Researcher: What is the target, and what are we starting from?

Modeller: The target is chorismate mutase from Lactococcus, an enzyme of aromatic amino acid biosynthesis; the chain modelled may be only one domain of it. The binder is a 91-residue minibinder.

Target sequence: MNLEEIRTQIDETDQALTALLEQRMALVLKIAEFKKEHHAIVFDPAREQVVLDKVADRVKNKTYTQTIVSTYKDLMAHSRQFQNDFLKK

Researcher: And this is the starting binder, our first baseline.

Starting sequence: SLSPKEIEELNKEIEKELEPLLKEIEEYLEKKDFTEEELTEITSRVNDVGQKVKEPSKKVTKLFAEISKKIKEMAEMLEEWKKAGGGKLNQ

The two are predicted to dock like this:
């Protein structure tokens, strides 16, 4: 497989990943709405650690674990920022 | 890519920000006299601190859990006050 063919498969993978990220953001918005209504704090570090442990366990090729877990940490940090911005409206 | 020392220093700074907030929340609960705006404001300040966290220590995690529990208690008091008179019960 040449570089162009690999990049085409990455583009297709990114299309699916984008759709999943959008679906996840829709749920994050529902969580933010709940937190606003109930005066709940955004950051739940115990819950986030549970999520990270599950992500690490799901990774089959363990050479990817550190990268995928780090990506999920950033994903959750961005989700917290979105929730904070929503709550300040 | 923070070093272990930088992570420890960041967690100590987070603790210094959270401990006074926890004390303010405890004072609100003790006096049983606060508004929805005050609850929203202190919750926003806690959320701002949460945005600074990278690798939470056990102590930072426990502080957030305790603060979360006490903010929930404040929110429950506010809801109870709304049911009783549409405002504060302390008159």
């Amino acid at each position: 497989m040449n570089l162009e063919e690999i990049r085409t498969q990455i583009d297709e993978t990114d299309q699916a990943l984008t759709a999943l990220l959008e679906q996840r953001m829709a749920l994050v918005l529902k969580i933010a709405e709940f937190k606003k209504e109930h005066h709940a704090i955004v950051f739940d570090p115990a819950r986030e650690q549970v999520v990270l442990d599950k992500v690490a366990d799901r990774v089959k090729n363990k050479t990817y674990t550190q990268t995928i877990v780090s990506t999920y940490k950033d994903l959750m940090a961005h989700s917290r920022q979105f929730q904070n911005d929503f709550l300040k409206k | 890519s923070l070093s272990p020392k930088e992570i420890e220093e960041l967690n100590k700074e987070i603790e210094k920000e959270l401990e006074p907030l926890l004390k303010e929340i405890e004072e609100y609960l003790e006096k049983k006299d606060f508004t929805e705006e005050e609850l929203t404001e202190i919750t926003s300040r806690v959320n701002d601190v949460g945005q600074k966290v990278k690798e939470p220590s056990k102590k930072v995690t426990k502080l957030f859990a305790e603060i979360s529990k006490k903010i929930k208690e404040m929110a429950e008091m506010l809801e109870e006050w709304k049911k009783a008179g549409g405002g504060k019960l302390n008159q």

Researcher: Where does it sit on the target?

Modeller: Over a loop running from His39 to Phe43 of the target, plus flanking helix residues: His38, Pro45, Ala46, Lys73, Arg80, Gln81, Asn84, Leu87 and Lys88. The site mixes greasy surface with several positive charges. The binder covers it with its helices 2 and 3 and the loop between them. All of this, structures and effects alike, comes from computation; no experiment has yet tested any of it.

Researcher: Start in the middle of binder helix 2, where Thr43 rests on the target's Ile41. What does Thr43Tyr + Phe64Tyr do, the second mutation being on helix 3?

Modeller: The double mutant is a poorer predicted binder than the baseline. Tyr43 gains contacts with His39, Ala40 and Leu87, keeps Ile41, and its side chain hydrogen-bonds to the backbone of Lys35 and Ala40. Tyr64 keeps Phe43 and Pro45 and adds Ile41. However, the binder's Glu36 loses its contact and hydrogen bond with His39, and Gln51 loses its hydrogen bond to Asn84. Perhaps the bulk of the new rings disturbs neighbours that were already well placed. This mutant alone can't say which mutation is responsible.

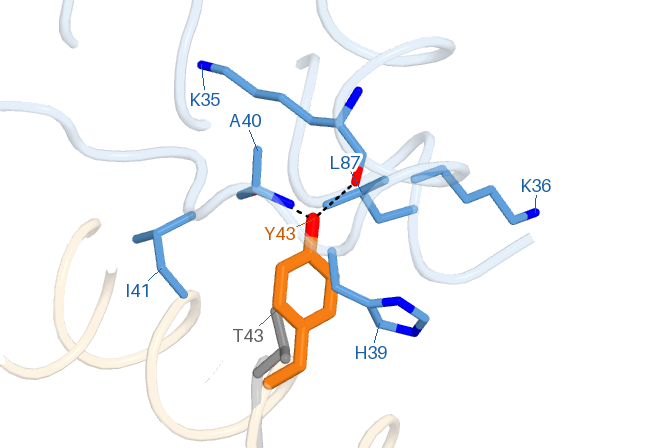
Close-up of Thr43Tyr, with the old side chain gray, the new one orange and target residues including His39, Ala40, Ile41 and Leu87 blue. Only one of the repeated predictions is pictured each time, with dashes for its possible hydrogen bonds; the text counts only contacts that most of the models share.

Researcher: The baseline is still the starting design, then. Thr40, also on helix 2, lies at the edge of His39, and Gly85 is in a loop away from the target. What about Thr40Ile + Gly85Glu?

Modeller: Predicted binding is essentially unchanged, so the baseline stays. Ile40 now makes a proper contact with His39, where Thr40 only grazed it. Residue 85 has no lasting contact with the target as either glycine or glutamate. The extra greasy contact at 40 apparently adds little, though the pairing could hide small opposing effects.

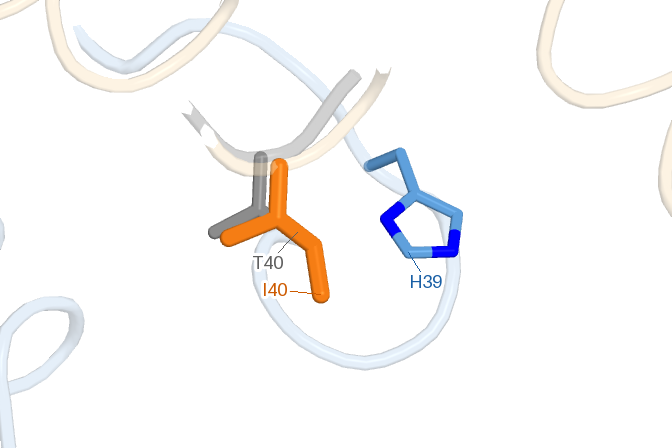
Close-up of Thr40Ile beside the target's His39.

Researcher: Leu39, one position earlier on helix 2, packs against the target's His39. What happens with Leu39Tyr?

Modeller: A large predicted loss; the baseline is kept. Leu39 offers a compact, greasy surface to His39. For the tyrosine mutant, the model settles on no reliable placement, so its contacts can't be compared. Tyrosine is larger and carries a polar hydroxyl, which may suit this spot badly, but that is only an inference.

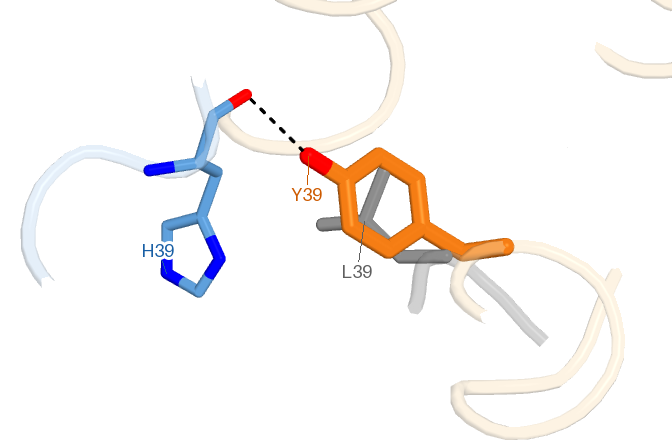
Close-up of Leu39Tyr, with the target's His39.

Researcher: Now the loop between the helices, where Glu55 forms a salt bridge with the target's Lys73. Does Glu55Asp matter?

Modeller: Hardly: the mutant is predicted to bind about as tightly as the baseline, which isn't replaced. Asp55 is shorter but still negative, and the salt bridge with Lys73 remains. Keeping the charge probably matters more here than the exact length.

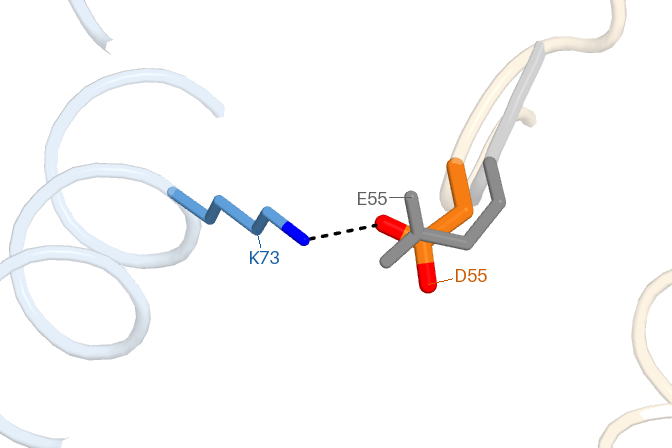
Close-up of Glu55Asp, facing the target's Lys73.

Researcher: Let's separate one half of the earlier pair. Phe64 on helix 3 packs on the target's Phe43 and Pro45. What does Phe64Tyr do alone?

Modeller: It makes no real difference to predicted binding, and the baseline stands. Tyr64 keeps Phe43 and Pro45 and reaches Ile41; nearby, the binder's Ile71 gains Ile41 while Ser68 loses it. An aromatic ring is retained, which may be why the swap is tolerated. It also suggests that Thr43Tyr accounts for most of the loss in the earlier double mutant.

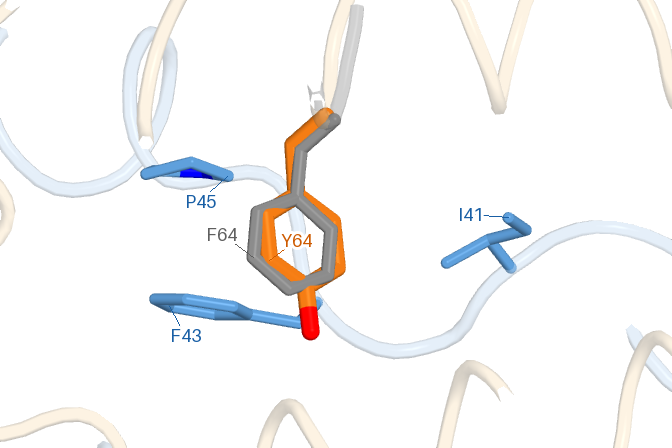
Close-up of Phe64Tyr, with the target's Ile41, Phe43 and Pro45.

Researcher: Back to position 43, with a smaller greasy side chain: Thr43Ile?

Modeller: This is a better predicted binder, and it becomes the new baseline. Thr43 touches only Ile41, whereas Ile43 packs on both His39 and Ile41. The binder's Ile71 also picks up Ile41. Isoleucine swaps a polar hydroxyl for more hydrocarbon, which likely suits this greasy patch.

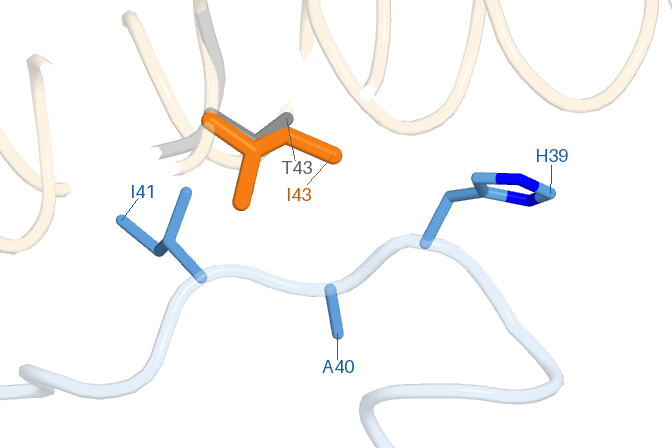
Close-up of Thr43Ile, with the target's His39, Ala40 and Ile41.

Researcher: With Ile43 in the baseline, would a bigger greasy group do more? Try Ile43Phe.

Modeller: The modelled interaction gets much weaker, so Ile43 stays. Phe43 of the binder touches more of the target, adding Ala40 and Leu87 to His39 and Ile41. Yet Glu36 loses both its packing and its hydrogen bond with His39, as it did with tyrosine at 43. The ring is probably too bulky for this spot, and the added contacts don't make up for it.

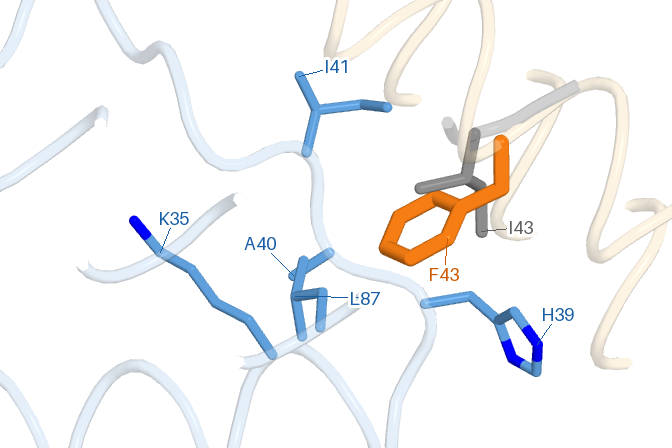
Close-up of Ile43Phe on the binder, with target residues including His39, Ala40, Ile41 and Leu87.

Researcher: Glu36 keeps coming up. It sits near the start of helix 2, packing on and hydrogen-bonding to His39. What about Glu36Gln + Thr40Asn?

Modeller: This mutant is predicted to bind more weakly than the baseline, which doesn't change. Gln36 loses the hydrogen bond and keeps only a marginal contact with His39; Asn40 is as marginal there as Thr40 was. Losing glutamate's negative charge may weaken its hold on His39. Since the mutations come together, the loss can't be pinned firmly on either one.

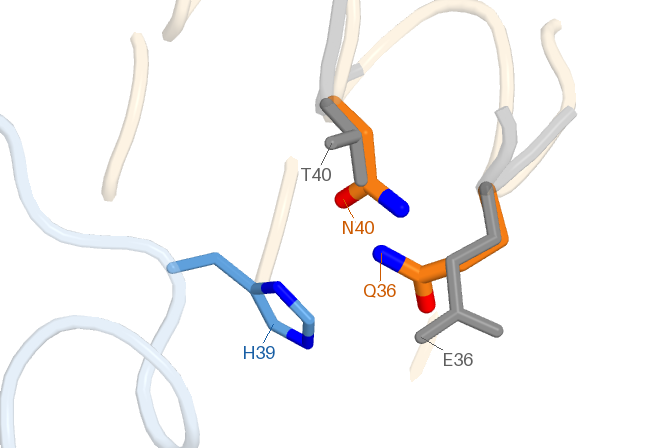
Close-up of Glu36Gln and Thr40Asn around the target's His39.

Researcher: Gly50, towards the end of helix 2, passes close to the target's Phe43 and Arg80 with little real contact. Does Gly50Val fill that space usefully?

Modeller: No, it is expected to hurt, and the baseline holds. Val50 does pack on Val42, Phe43 and Arg80, and the binder's Asp48 gains a hydrogen bond to Asn84. In exchange, Asn47 loses its backbone hydrogen bond to Asn84, while Pro56 and Phe64 both lose Pro45. A plausible reading is that a side chain here takes up room the close fit needs.

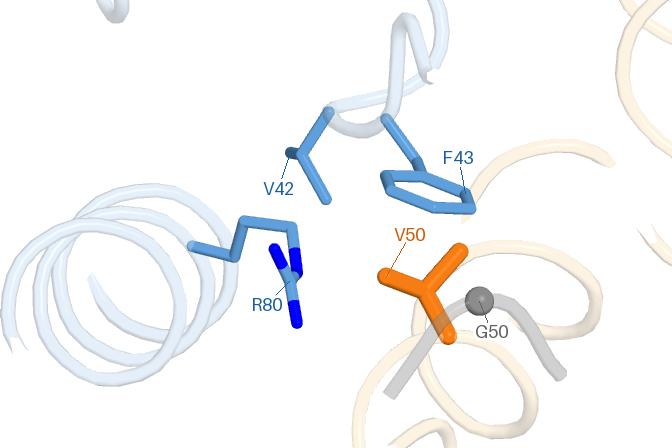
Close-up of Gly50Val, with the target's Val42, Phe43 and Arg80.

Researcher: Next to it, Gln51 packs on Arg80, Gln81 and Asn84 and hydrogen-bonds to the last two. Leu78, on helix 3, has no steady contact. How does Gln51Leu + Leu78Asn fare?

Modeller: It shows a predicted gain and becomes the new baseline. Leu51 gives up both hydrogen bonds but still packs on the same three target residues. Asn78 merely brushes His39, and Gly50 gains a backbone hydrogen bond to Arg80. Greasy packing at 51 may be worth more than the polar contacts it replaces, but the two mutations aren't separated, so the credit stays shared.

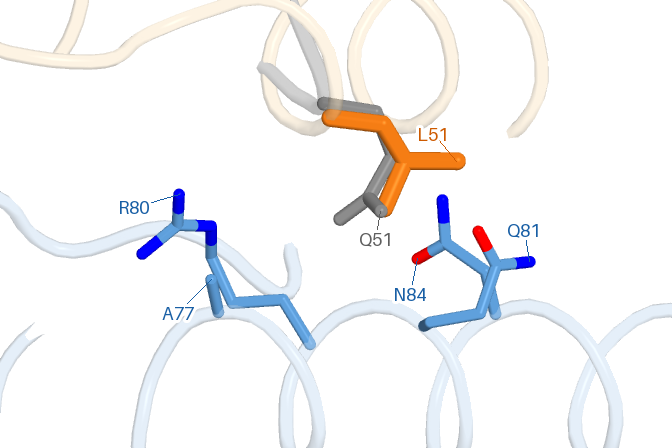
Close-up of Gln51Leu, with the target's Ala77, Arg80, Gln81 and Asn84.

Researcher: The baseline now has Ile43, Leu51 and Asn78. Is leucine just as good at 43? That's Ile43Leu.

Modeller: The leucine mutant is a poorer predicted binder, so isoleucine remains. Leu43 keeps His39 and Ile41 and even adds Ala40. Leucine and isoleucine are equally greasy and equal in size, so the difference probably lies in side-chain shape. The contact list alone doesn't explain it.

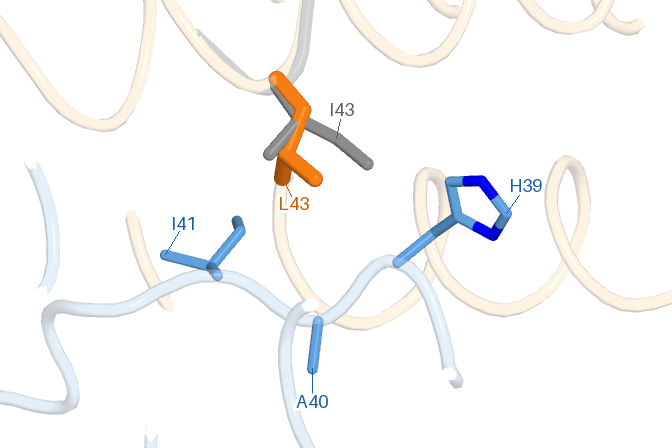
Close-up of Ile43Leu, with the target's His39, Ala40 and Ile41.

Researcher: What if 51 becomes polar again while 64 gets a larger ring: Leu51His + Phe64Trp?

Modeller: That brings a large predicted loss, leaving the baseline in place. His51 hydrogen-bonds to Gln81 but no longer packs on Arg80 or Asn84. Trp64 adds Ile41 and a side-chain hydrogen bond to the backbone of Phe43. Around them, Pro56 and Thr61 lose Pro45, and Ser68 loses Ile41. Lost packing probably outweighs the new hydrogen bonds, but the pair doesn't show which mutation does more harm.

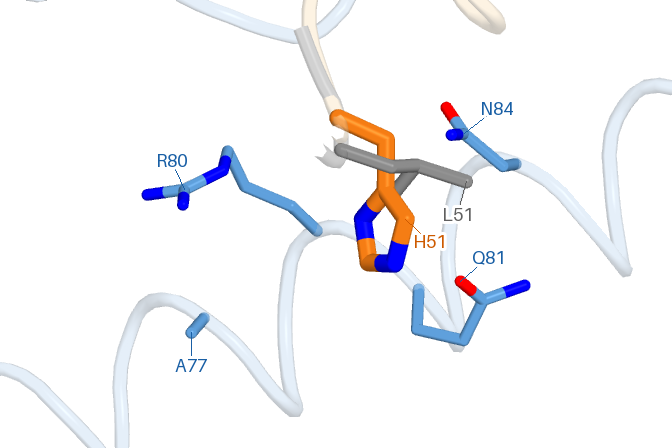
Close-up of Leu51His, with the target's Ala77, Arg80, Gln81 and Asn84.

Researcher: Ser44 on helix 2 grazes the target's Lys88, and Ala75 on helix 3 packs on His39. Does adding bulk at both, Ser44Phe + Ala75Val, pay off?

Modeller: It doesn't; the modelled interaction gets weaker and the baseline is retained. Phe44 packs on Leu87 and Lys88, and Val75 still packs on His39. No contact is recorded as lost, so the contacts don't explain the result, and neither mutation can be singled out.

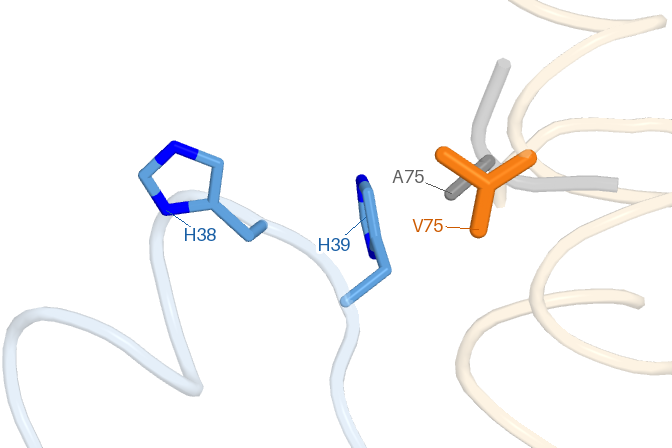
Close-up of Ala75Val, with the target's His38 and His39.

Researcher: Phe64Tyr was neutral on the starting design. Is it still, in the current baseline?

Modeller: Yes, predicted binding again barely moves, and Phe64 is kept. Tyr64 holds Phe43 and Pro45 and adds Ile41, as before. The ring seems to matter more than the hydroxyl.

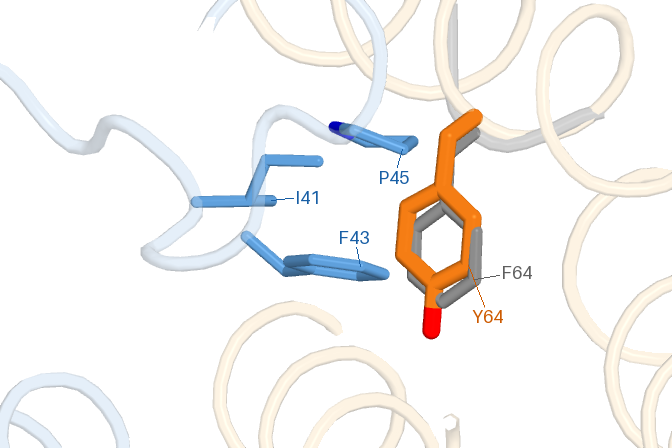
Close-up of Phe64Tyr in the updated baseline, with the target's Ile41, Phe43 and Pro45.

Researcher: Pro56, in the loop beside Glu55, packs on the target's Pro45. What does Pro56Gly do?

Modeller: It is expected to hurt, so the baseline keeps its proline. Gly56 has no steady contact with the target. With no side chain, glycine can't replace the packing on Pro45, which likely explains the loss.

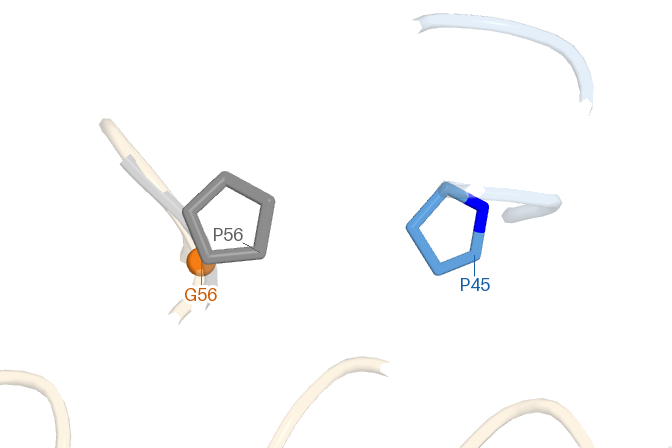
Close-up of Pro56Gly, beside the target's Pro45.

Researcher: And Glu37Lys + Thr40Ile, both on helix 2, with Glu37 out of steady contact?

Modeller: The mutant is on a par with the baseline in predicted binding and isn't carried forward. Ile40 again packs on His39, while Lys37 touches the target no more than Glu37 did. That agrees with the earlier Thr40Ile pair: more contact at 40, no clear benefit.

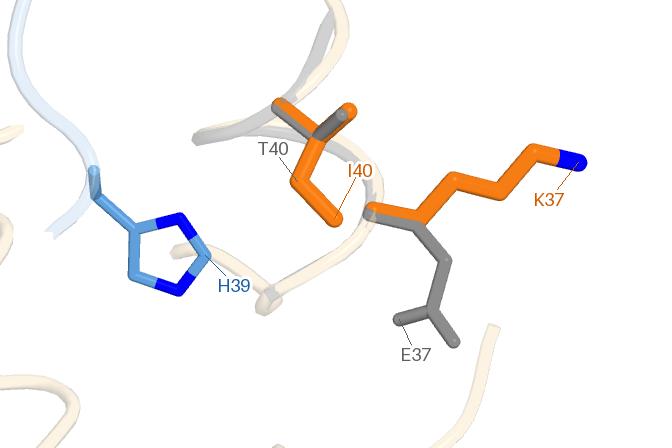
Close-up of Thr40Ile and Glu37Lys, with the target's His39.

Researcher: So which design comes out best overall?

Modeller: The baseline carrying Thr43Ile + Gln51Leu + Leu78Asn. It is predicted to bind far more tightly than the starting design, and its modelled interface is confident.

Final sequence: SLSPKEIEELNKEIEKELEPLLKEIEEYLEKKDFTEEELTEIISRVNDVGLKVKEPSKKVTKLFAEISKKIKEMAEMNEEWKKAGGGKLNQ

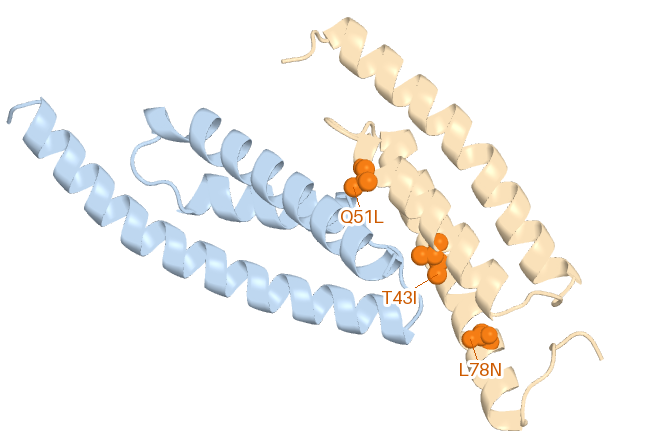
The whole final complex, with the target pale blue, the binder pale orange and the side chains that differ from the start shown as orange spheres.

Researcher: What does this target want from a binder?

Modeller: The predictions favor a greasy, closely fitted core over the His39–Phe43 loop, with charges at its edges. Position 43 carries much of it and prefers isoleucine: threonine, leucine and phenylalanine all do worse, and tyrosine probably does too. Leucine suits 39, where tyrosine fails badly. Leucine also looks good at 51, though it was only tested alongside other mutations. Position 64 needs an aromatic ring, with phenylalanine and tyrosine equivalent and tryptophan unresolved.

In the connecting loop, proline at 56 covers Pro45, and an acid at 55, either glutamate or aspartate, pairs with Lys73. Glutamate at 36 is worth keeping for His39, though its replacement was only tested in a pair. Glycine at 50 is better left bare. Position 40 tolerates isoleucine without clear gain.

The main thing to avoid is judging a mutation by added contact alone. Several bulkier side chains touch more of the target and are still predicted to bind more weakly, sometimes as neighbouring contacts disappear.